Side chains at the interface of a minibinder and a DUF403 protein

The starting design was a 63-residue minibinder that laid two helices across a mostly helical face of its target, a DUF403 domain-containing protein from the Parcubacteria group. All structures and outcomes here came from computation, not from an assay.

Target sequence: MTHNKAAFYFANLGADVLRCALAAESKNAKEYHSSLDRAYSTLRHIEKENRHAAYEEGILLLRGLEYARASRTLPAFREELNAIIEPFAARLSFV

Starting binder sequence: MDLDYEKIDFTDEQKEKALSVARFFREAGKKAGEEVSEEERERFLRIALALAYAFYVAAALNS

Co-folded model of the target and the binder:
Amino acid sequence: MTHNKAAFYFANLGADVLRCALAAESKNAKEYHSSLDRAYSTLRHIEKENRHAAYEEGILLLRGLEYARASRTLPAFREELNAIIEPFAARLSFV
Amino acid sequence: MDLDYEKIDFTDEQKEKALSVARFFREAGKKAGEEVSEEERERFLRIALALAYAFYVAAALNS
């Protein structure tokens, strides 16, 4: 049960990071900030649950997003993350 | 990590994709003017595996 909750936090966090990258590609600043706000909200929930390791991992994930943004490589970042997710996303094609 | 992903028997393909993500993180950091430590790169490898696990669990619960 605890593992499932943590997995949902990370899945939500990953999804919002991907939405940030997609929004930047389409120059949609509103969606970028909305997705980023949701990502920070997820991190706040993780912190309130005293899951310090997961919190630190989430912070580092957002650092990766910022590195990709600053280096103008967000499309590549999205492709890298999608590549690891795709085997599972194919099973979720109806979601 | 709070996720028990180290007990998952990831395929060689999944491990290789996680390594690719970790290499990307290091290269993106360098391009952004940051020095990415080897420890930070290793942690990002674990984040990539954690994401794969998280979506695996989500798929299992929604199937």

On the binder's first helix, Val21, Phe24 and Phe25 faced the target surface around Gly64, Tyr67, Phe77 and Glu80. On its second, Phe44 and Ile47 covered target Leu60 and Leu61, while Leu51, Ala54 and Phe55 lay around target Phe10 and Ala11. Binder Glu40 and Arg43 formed salt bridges with target Arg63 and Glu56, respectively. Each step edited the baseline, meaning the best design so far, and was compared with it.

1. Carrying p.Tyr56Phe, the binder was predicted to bind far worse than the baseline. Tyr56, on the second helix, had rested against target Phe88, but the variant could not be placed reliably on the target. Since only a hydroxyl was removed, that group seemed to matter, although the contacts did not show why. Tyr56 stayed.

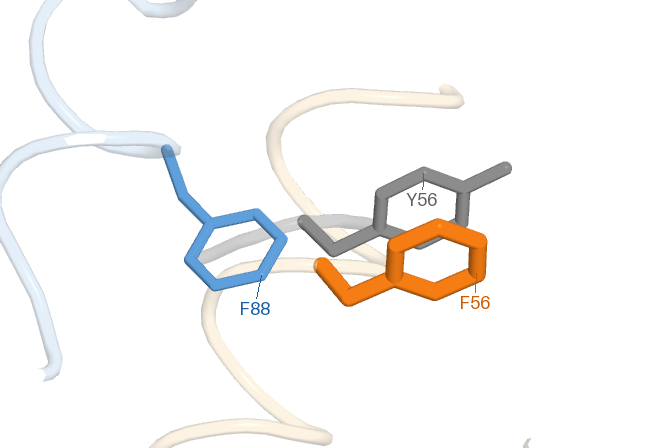
Close-up of p.Tyr56Phe, with the old side chain gray, the new one orange and target Phe88 blue. Only one of the repeated predictions is pictured each time, with dashes for its possible hydrogen bonds; the text follows the consensus of the predictions, so the two can differ.

2. According to the prediction, the p.Val36Phe variant bound the target far worse than the baseline. Val36, in the loop between the binder's helices, had only grazed target Tyr67. With phenylalanine, no dependable complex emerged, perhaps because the loop could not accommodate a ring. The edit was dropped.

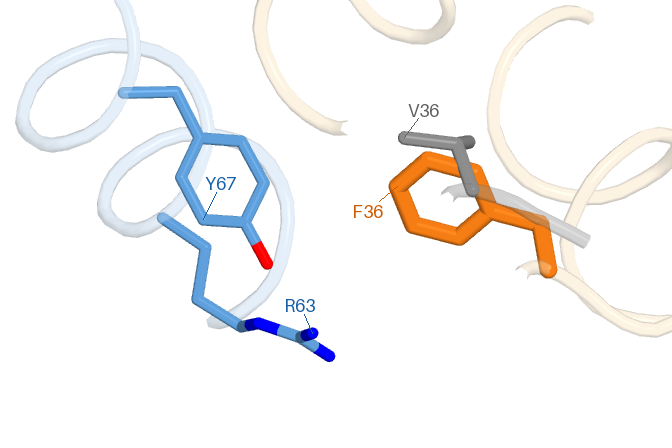
Close-up of p.Val36Phe with target Arg63 and Tyr67.

3. The pair p.Ala54Trp/p.Phe55Met yielded a binder expected to grip the target far less firmly than the baseline. Binder Ala54 had nestled against target Ala7, Phe10 and Ala11, and binder Phe55 against target Ala11 and Ile85. The variant's placement was uncertain. Tryptophan may have overfilled a tight space, or flexible methionine may have replaced the ring poorly. Neither was kept.

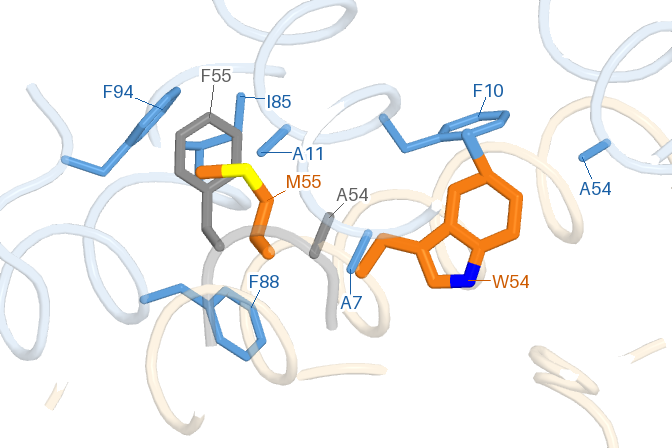
Close-up of p.Ala54Trp/p.Phe55Met with target residues including Ala7, Phe10, Ala11 and Ile85.

4. The variant assessed next was p.Ser20Ala/p.Ala48Leu, and its computed binding was far weaker than the baseline's. Binder Ser20 had hydrogen-bonded to target Glu80, while Ala48 on the second helix had brushed target Ile84. No trustworthy arrangement was found. Either the missing hydroxyl or the added bulk could have been responsible, and both edits were discarded.

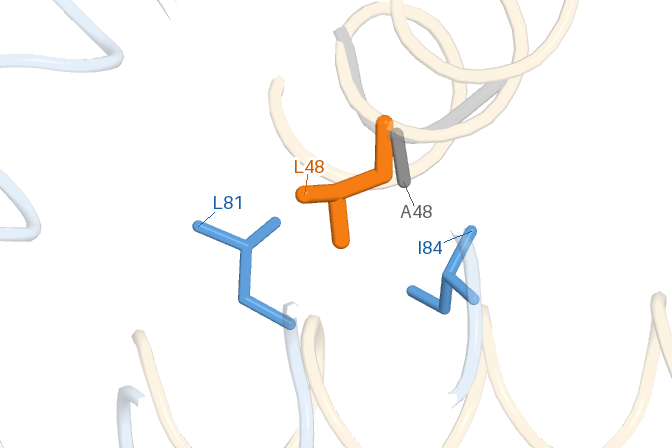
Close-up of p.Ala48Leu with target Leu81 and Ile84.

5. With p.Phe24Trp/p.Asn62Lys engineered in, the binder was modelled as a looser partner than the baseline. Binder Phe24 had fitted among target Ala68, Thr73, Ala76, Phe77 and Glu80; tryptophan retained only Ala68 and Phe77, suggesting a poorer fit. At the end of the second helix, Lys62 lost asparagine's faint contact with target Leu92, and binder Ala52 also left target Ile84. The baseline stood.

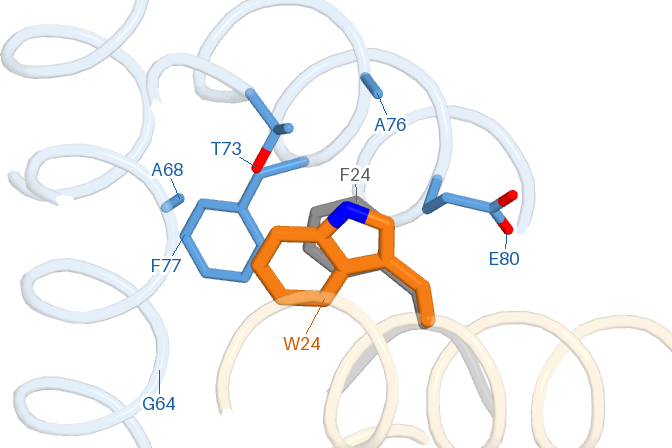
Close-up of p.Phe24Trp with target residues including Ala68, Thr73, Ala76, Phe77 and Glu80.

6. Carrying p.Phe24Tyr/p.Ala28Tyr, the design was predicted to be a far weaker binder than the baseline. It had no reliable placement and was set aside. A hydroxyl at binder position 24 may have been hard to bury near target Phe77, or a ring at binder position 28 may have crowded target Tyr67, where alanine had fitted.

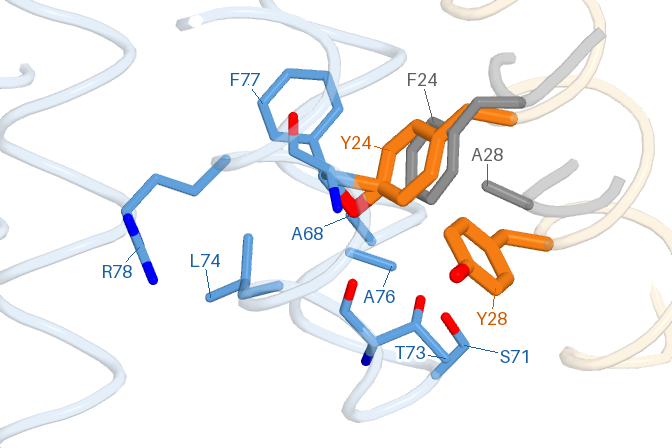
Close-up of p.Phe24Tyr/p.Ala28Tyr with target residues including Ala68, Ser71, Thr73 and Phe77.

7. Carrying p.Val21Phe, the binder was computed to bind better than the baseline. Valine, on the first helix, had reached only target Glu80. Phenylalanine added target Phe77 and Leu81, plus a hydrogen bond from its backbone to Glu80. The ring plausibly covered a hydrophobic patch that valine was too short to fill. Elsewhere, binder Ala58 met target Phe8, while binder Ala52 drew back from target Ile84 and Phe88. This variant became the baseline.

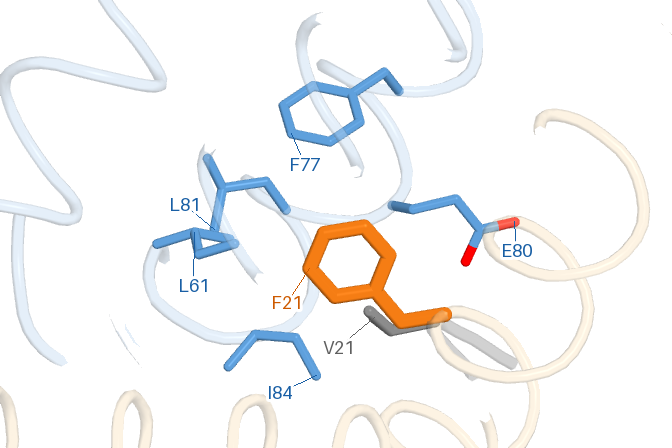
Close-up of p.Val21Phe with target Leu61, Phe77, Glu80, Leu81 and Ile84.

8. According to the prediction, the p.Lys17Arg/p.Phe21Val variant bound far worse than the baseline. On the first helix, Arg17 kept lysine's contact with target Ala83 and added target Ile84 and a salt bridge to Glu80. Binder Val21, however, gave up target Phe77 and the backbone hydrogen bond. The new salt bridge apparently could not make up for the ring, and neither edit was kept.

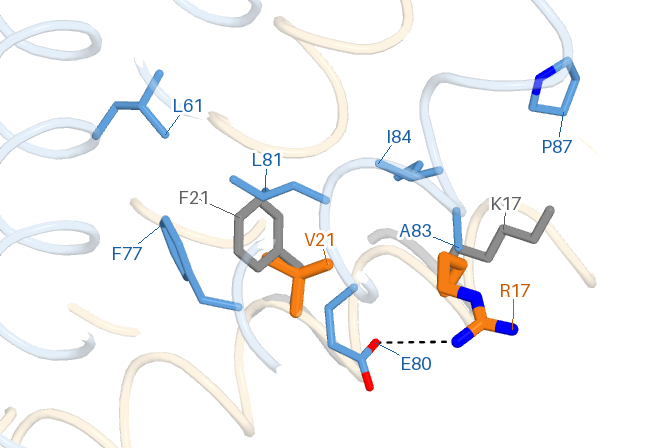
Close-up of p.Lys17Arg/p.Phe21Val with target residues including Phe77, Glu80, Leu81, Ala83 and Ile84.

9. The edit p.Met1Arg yielded a binder predicted to grip less firmly than the baseline. The terminal methionine had lightly touched target Ala53 and Ala54, whereas arginine found no steady partner. Binder Asp2 gained a salt bridge with target Arg51, but binder Phe25 lost target Leu60 and Tyr67, and binder Phe44 lost target Leu61. Those distant losses may have outweighed the gain. Met1 stayed.

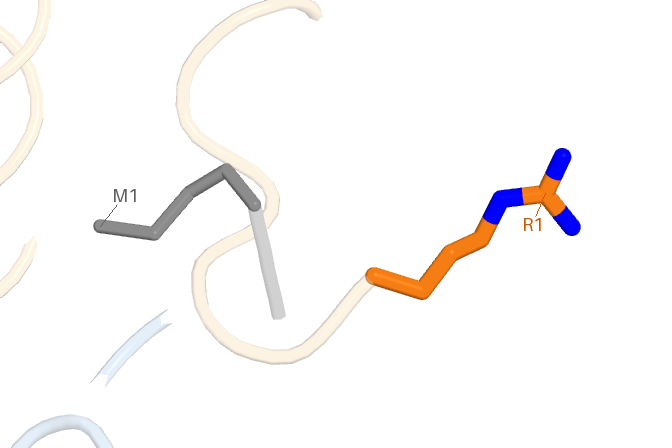
Close-up of p.Met1Arg, with the old binder laid onto the new pose and no target residue near enough to draw.

10. For p.Glu40Ile, modelled binding was far weaker than that of the baseline. Glu40, on the second helix, had paired with target Arg63; uncharged isoleucine leaned on target Leu60 instead. Binder Phe21 also lost its backbone hydrogen bond. Hydrophobic contact seemed a poor substitute for the salt bridge, and Glu40 was retained.

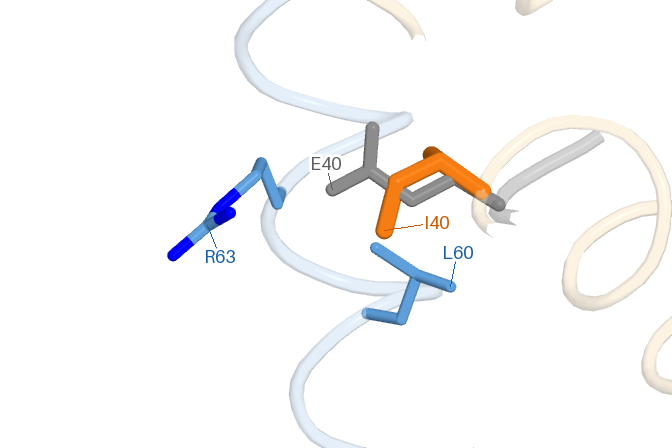
Close-up of p.Glu40Ile with target Leu60 and Arg63.

11. Once p.Phe25Trp/p.Phe55Gly was built in, the binder was expected to be a far looser partner than the baseline. Binder Phe25 had covered target Leu60, Gly64 and Tyr67, and binder Phe55 had contacted target Ala11, Ala15, Ile85 and Phe88. No credible complex resulted. Tryptophan may have been too large, while glycine removed a whole side chain and tends to destabilize helices. The baseline was unchanged.

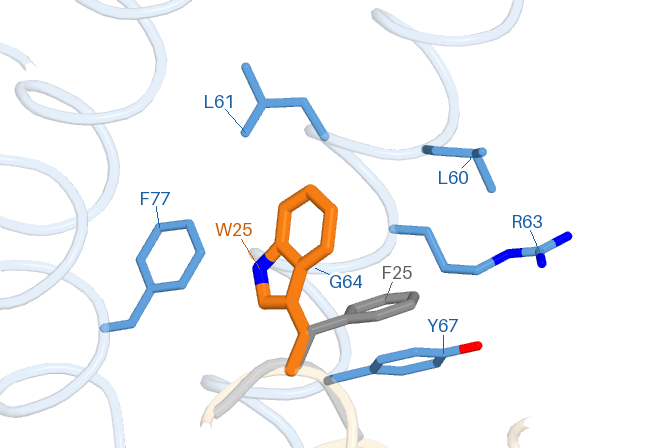
Close-up of p.Phe25Trp with target residues including Leu60, Gly64 and Tyr67.

12. Carrying p.Phe25Tyr/p.Ile47Thr, the design was predicted to be a stronger binder than the baseline. Binder Tyr25 stayed on target Gly64 and Tyr67 and exchanged Leu60 for Arg63. Binder Thr47 kept target Glu57 and Leu61 but released Phe10 and Leu60, while binder Leu51 gained target Leu81 and Ile84. More polar side chains may have suited the charged neighbors, though neither edit was tested alone. Both were carried forward.

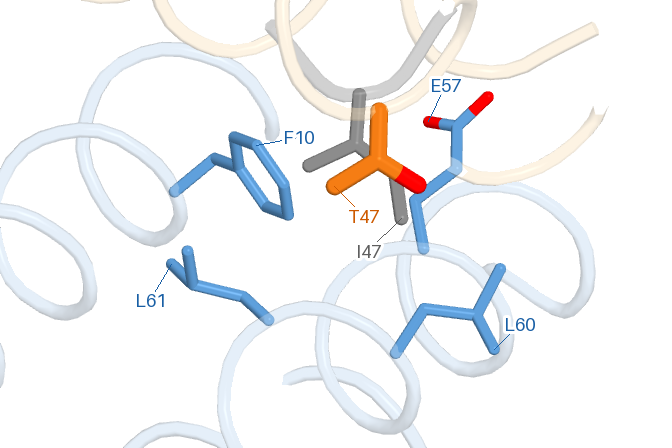
Close-up of p.Ile47Thr with target Phe10, Glu57, Leu60 and Leu61.

13. Carrying p.Tyr25Phe/p.Ala52Ile, the binder was computed to bind much like the baseline. Binder Phe25 touched target Arg63, Gly64 and Tyr67 just as tyrosine had. On the second helix, Ile52 settled against target Ile84, which alanine had only skimmed. The tyrosine hydroxyl thus looked dispensable, unless the two edits offset each other. Neither was adopted.

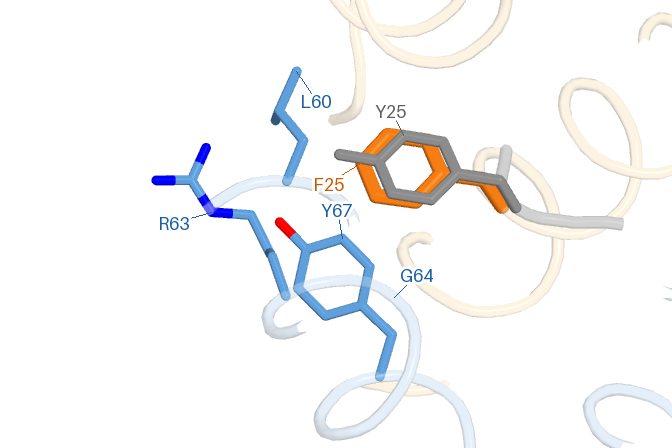
Close-up of p.Tyr25Phe with target Leu60, Arg63, Gly64 and Tyr67.

14. According to the prediction, the p.Thr47Ala/p.Ala52Thr variant bound better than the baseline. Binder Ala47 kept target Glu57 and lost Leu61, while binder Thr52, like alanine, scarcely reached target Ile84 and Phe88. These local contacts did not explain the gain. Binder Met1, however, now lay against target Phe10 and Ala54, its backbone hydrogen-bonded to target Glu57, so a smaller residue 47 may have made room for it. Both edits entered the baseline.

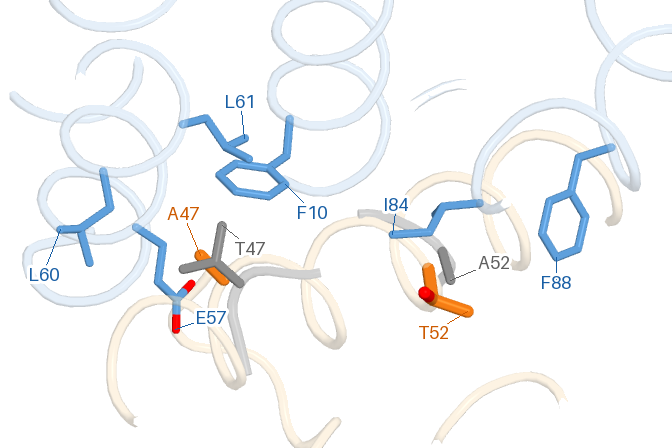
Close-up of p.Thr47Ala/p.Ala52Thr with target residues including Glu57, Leu61, Ile84 and Phe88.

15. The pair p.Met1Gly/p.Asn62His yielded a binder expected to grip about as firmly as the baseline. Glycine gave up methionine's contacts and merely brushed target Ala53, but binder Leu3 moved onto target Phe10. Binder His62 made fuller contact with target Leu92 than asparagine had. Either these changes compensated or the methionine contacts mattered little. The baseline was retained.

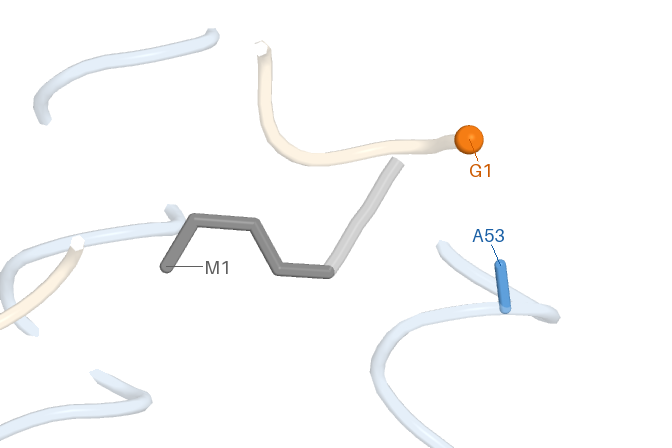
Close-up of p.Met1Gly with target Ala53, the old binder laid onto the new pose.

16. In the case of p.Phe44Gln, predicted binding was far weaker than that of the baseline. Phe44, on the second helix, had covered target Leu60 and Leu61; glutamine reached only Leu60. Binder Met1 also lost its hold on target Phe10, Ala54 and Glu57. A polar amide was probably a poor cover for two leucines, and Phe44 stayed.

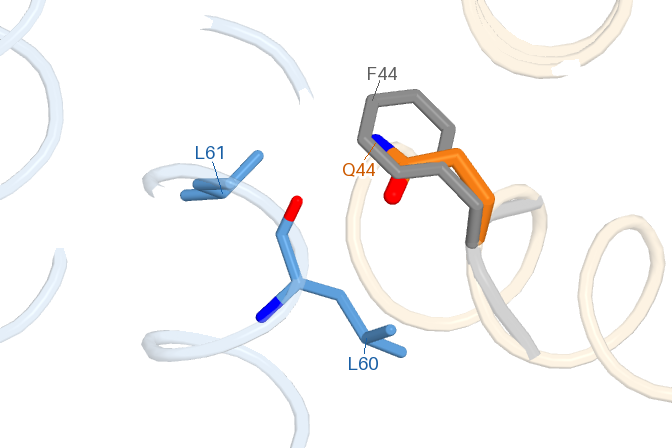
Close-up of p.Phe44Gln with target Leu60 and Leu61.

17. With p.Leu3His/p.Leu51Tyr introduced, the binder was modelled as a looser partner than the baseline. In the binder's opening loop, residue 3 traded target His3 and Ala7 for Ala53 and a hydrogen bond to Glu57. Binder Tyr51 kept target Phe10, exchanged Ile84 for Leu61 and hydrogen-bonded to the Glu57 backbone. Binder Tyr5 lost its own bond to target Glu57, so the new polar contacts may have displaced more useful ones. Neither edit was kept.

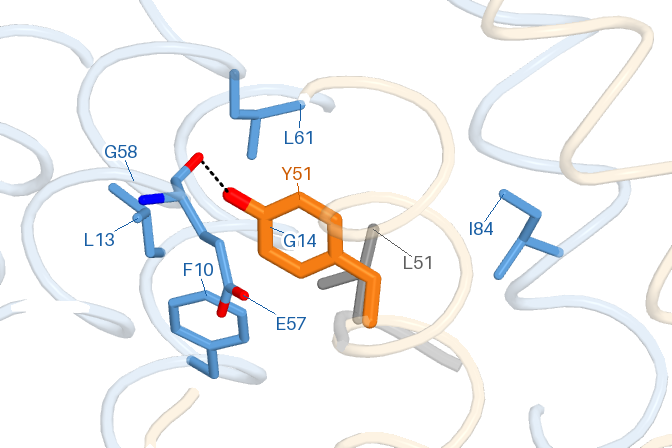
Close-up of p.Leu51Tyr with target residues including Phe10, Glu57, Leu61 and Ile84.

The best design overall came from step 14. It differed from the start by p.Val21Phe/p.Phe25Tyr/p.Ile47Ala/p.Ala52Thr and was predicted to bind far better, with a confidently modelled interface.

Final binder sequence: MDLDYEKIDFTDEQKEKALSFARFYREAGKKAGEEVSEEERERFLRAALALTYAFYVAAALNS

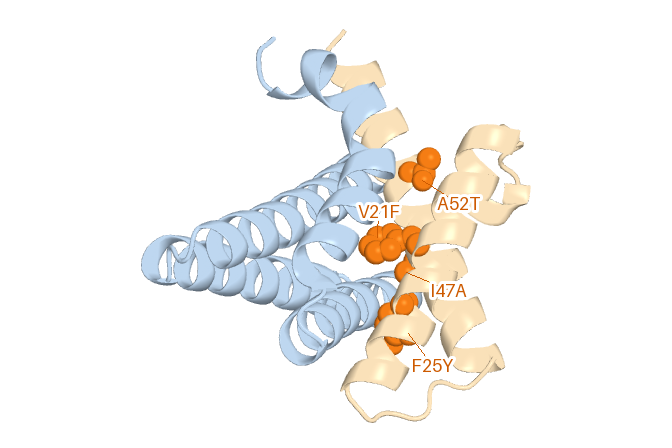
The whole final complex, with the target pale blue, the binder pale orange and side chains that differ from the start as orange spheres.

Against this target, the predictions favored an aromatic core on the binder: Phe21 on target Phe77 and Leu81, Phe24 between target Ala68 and Phe77, tyrosine or phenylalanine at 25 over target Gly64 and Tyr67, and Phe44 on target Leu60 and Leu61. They also favored an acidic residue at binder position 40 opposite target Arg63, and tyrosine at 56 beside target Phe88. Paired edits suggested, less directly, small side chains at binder positions 47 and 54, serine at 20, leucine at 51 and phenylalanine at 55.

The predictions disfavored shrinking binder Phe21, making position 44 polar, giving up the Glu40 salt bridge, and placing arginine at 1 or a ring at 36. Variants with tryptophan at 24 or 25, or added bulk at 28, 48 or 54, also fared poorly, though each carried a second edit. Extra hydrogen bonds and salt bridges did not improve predicted binding when they came at the cost of the aromatic core's packing.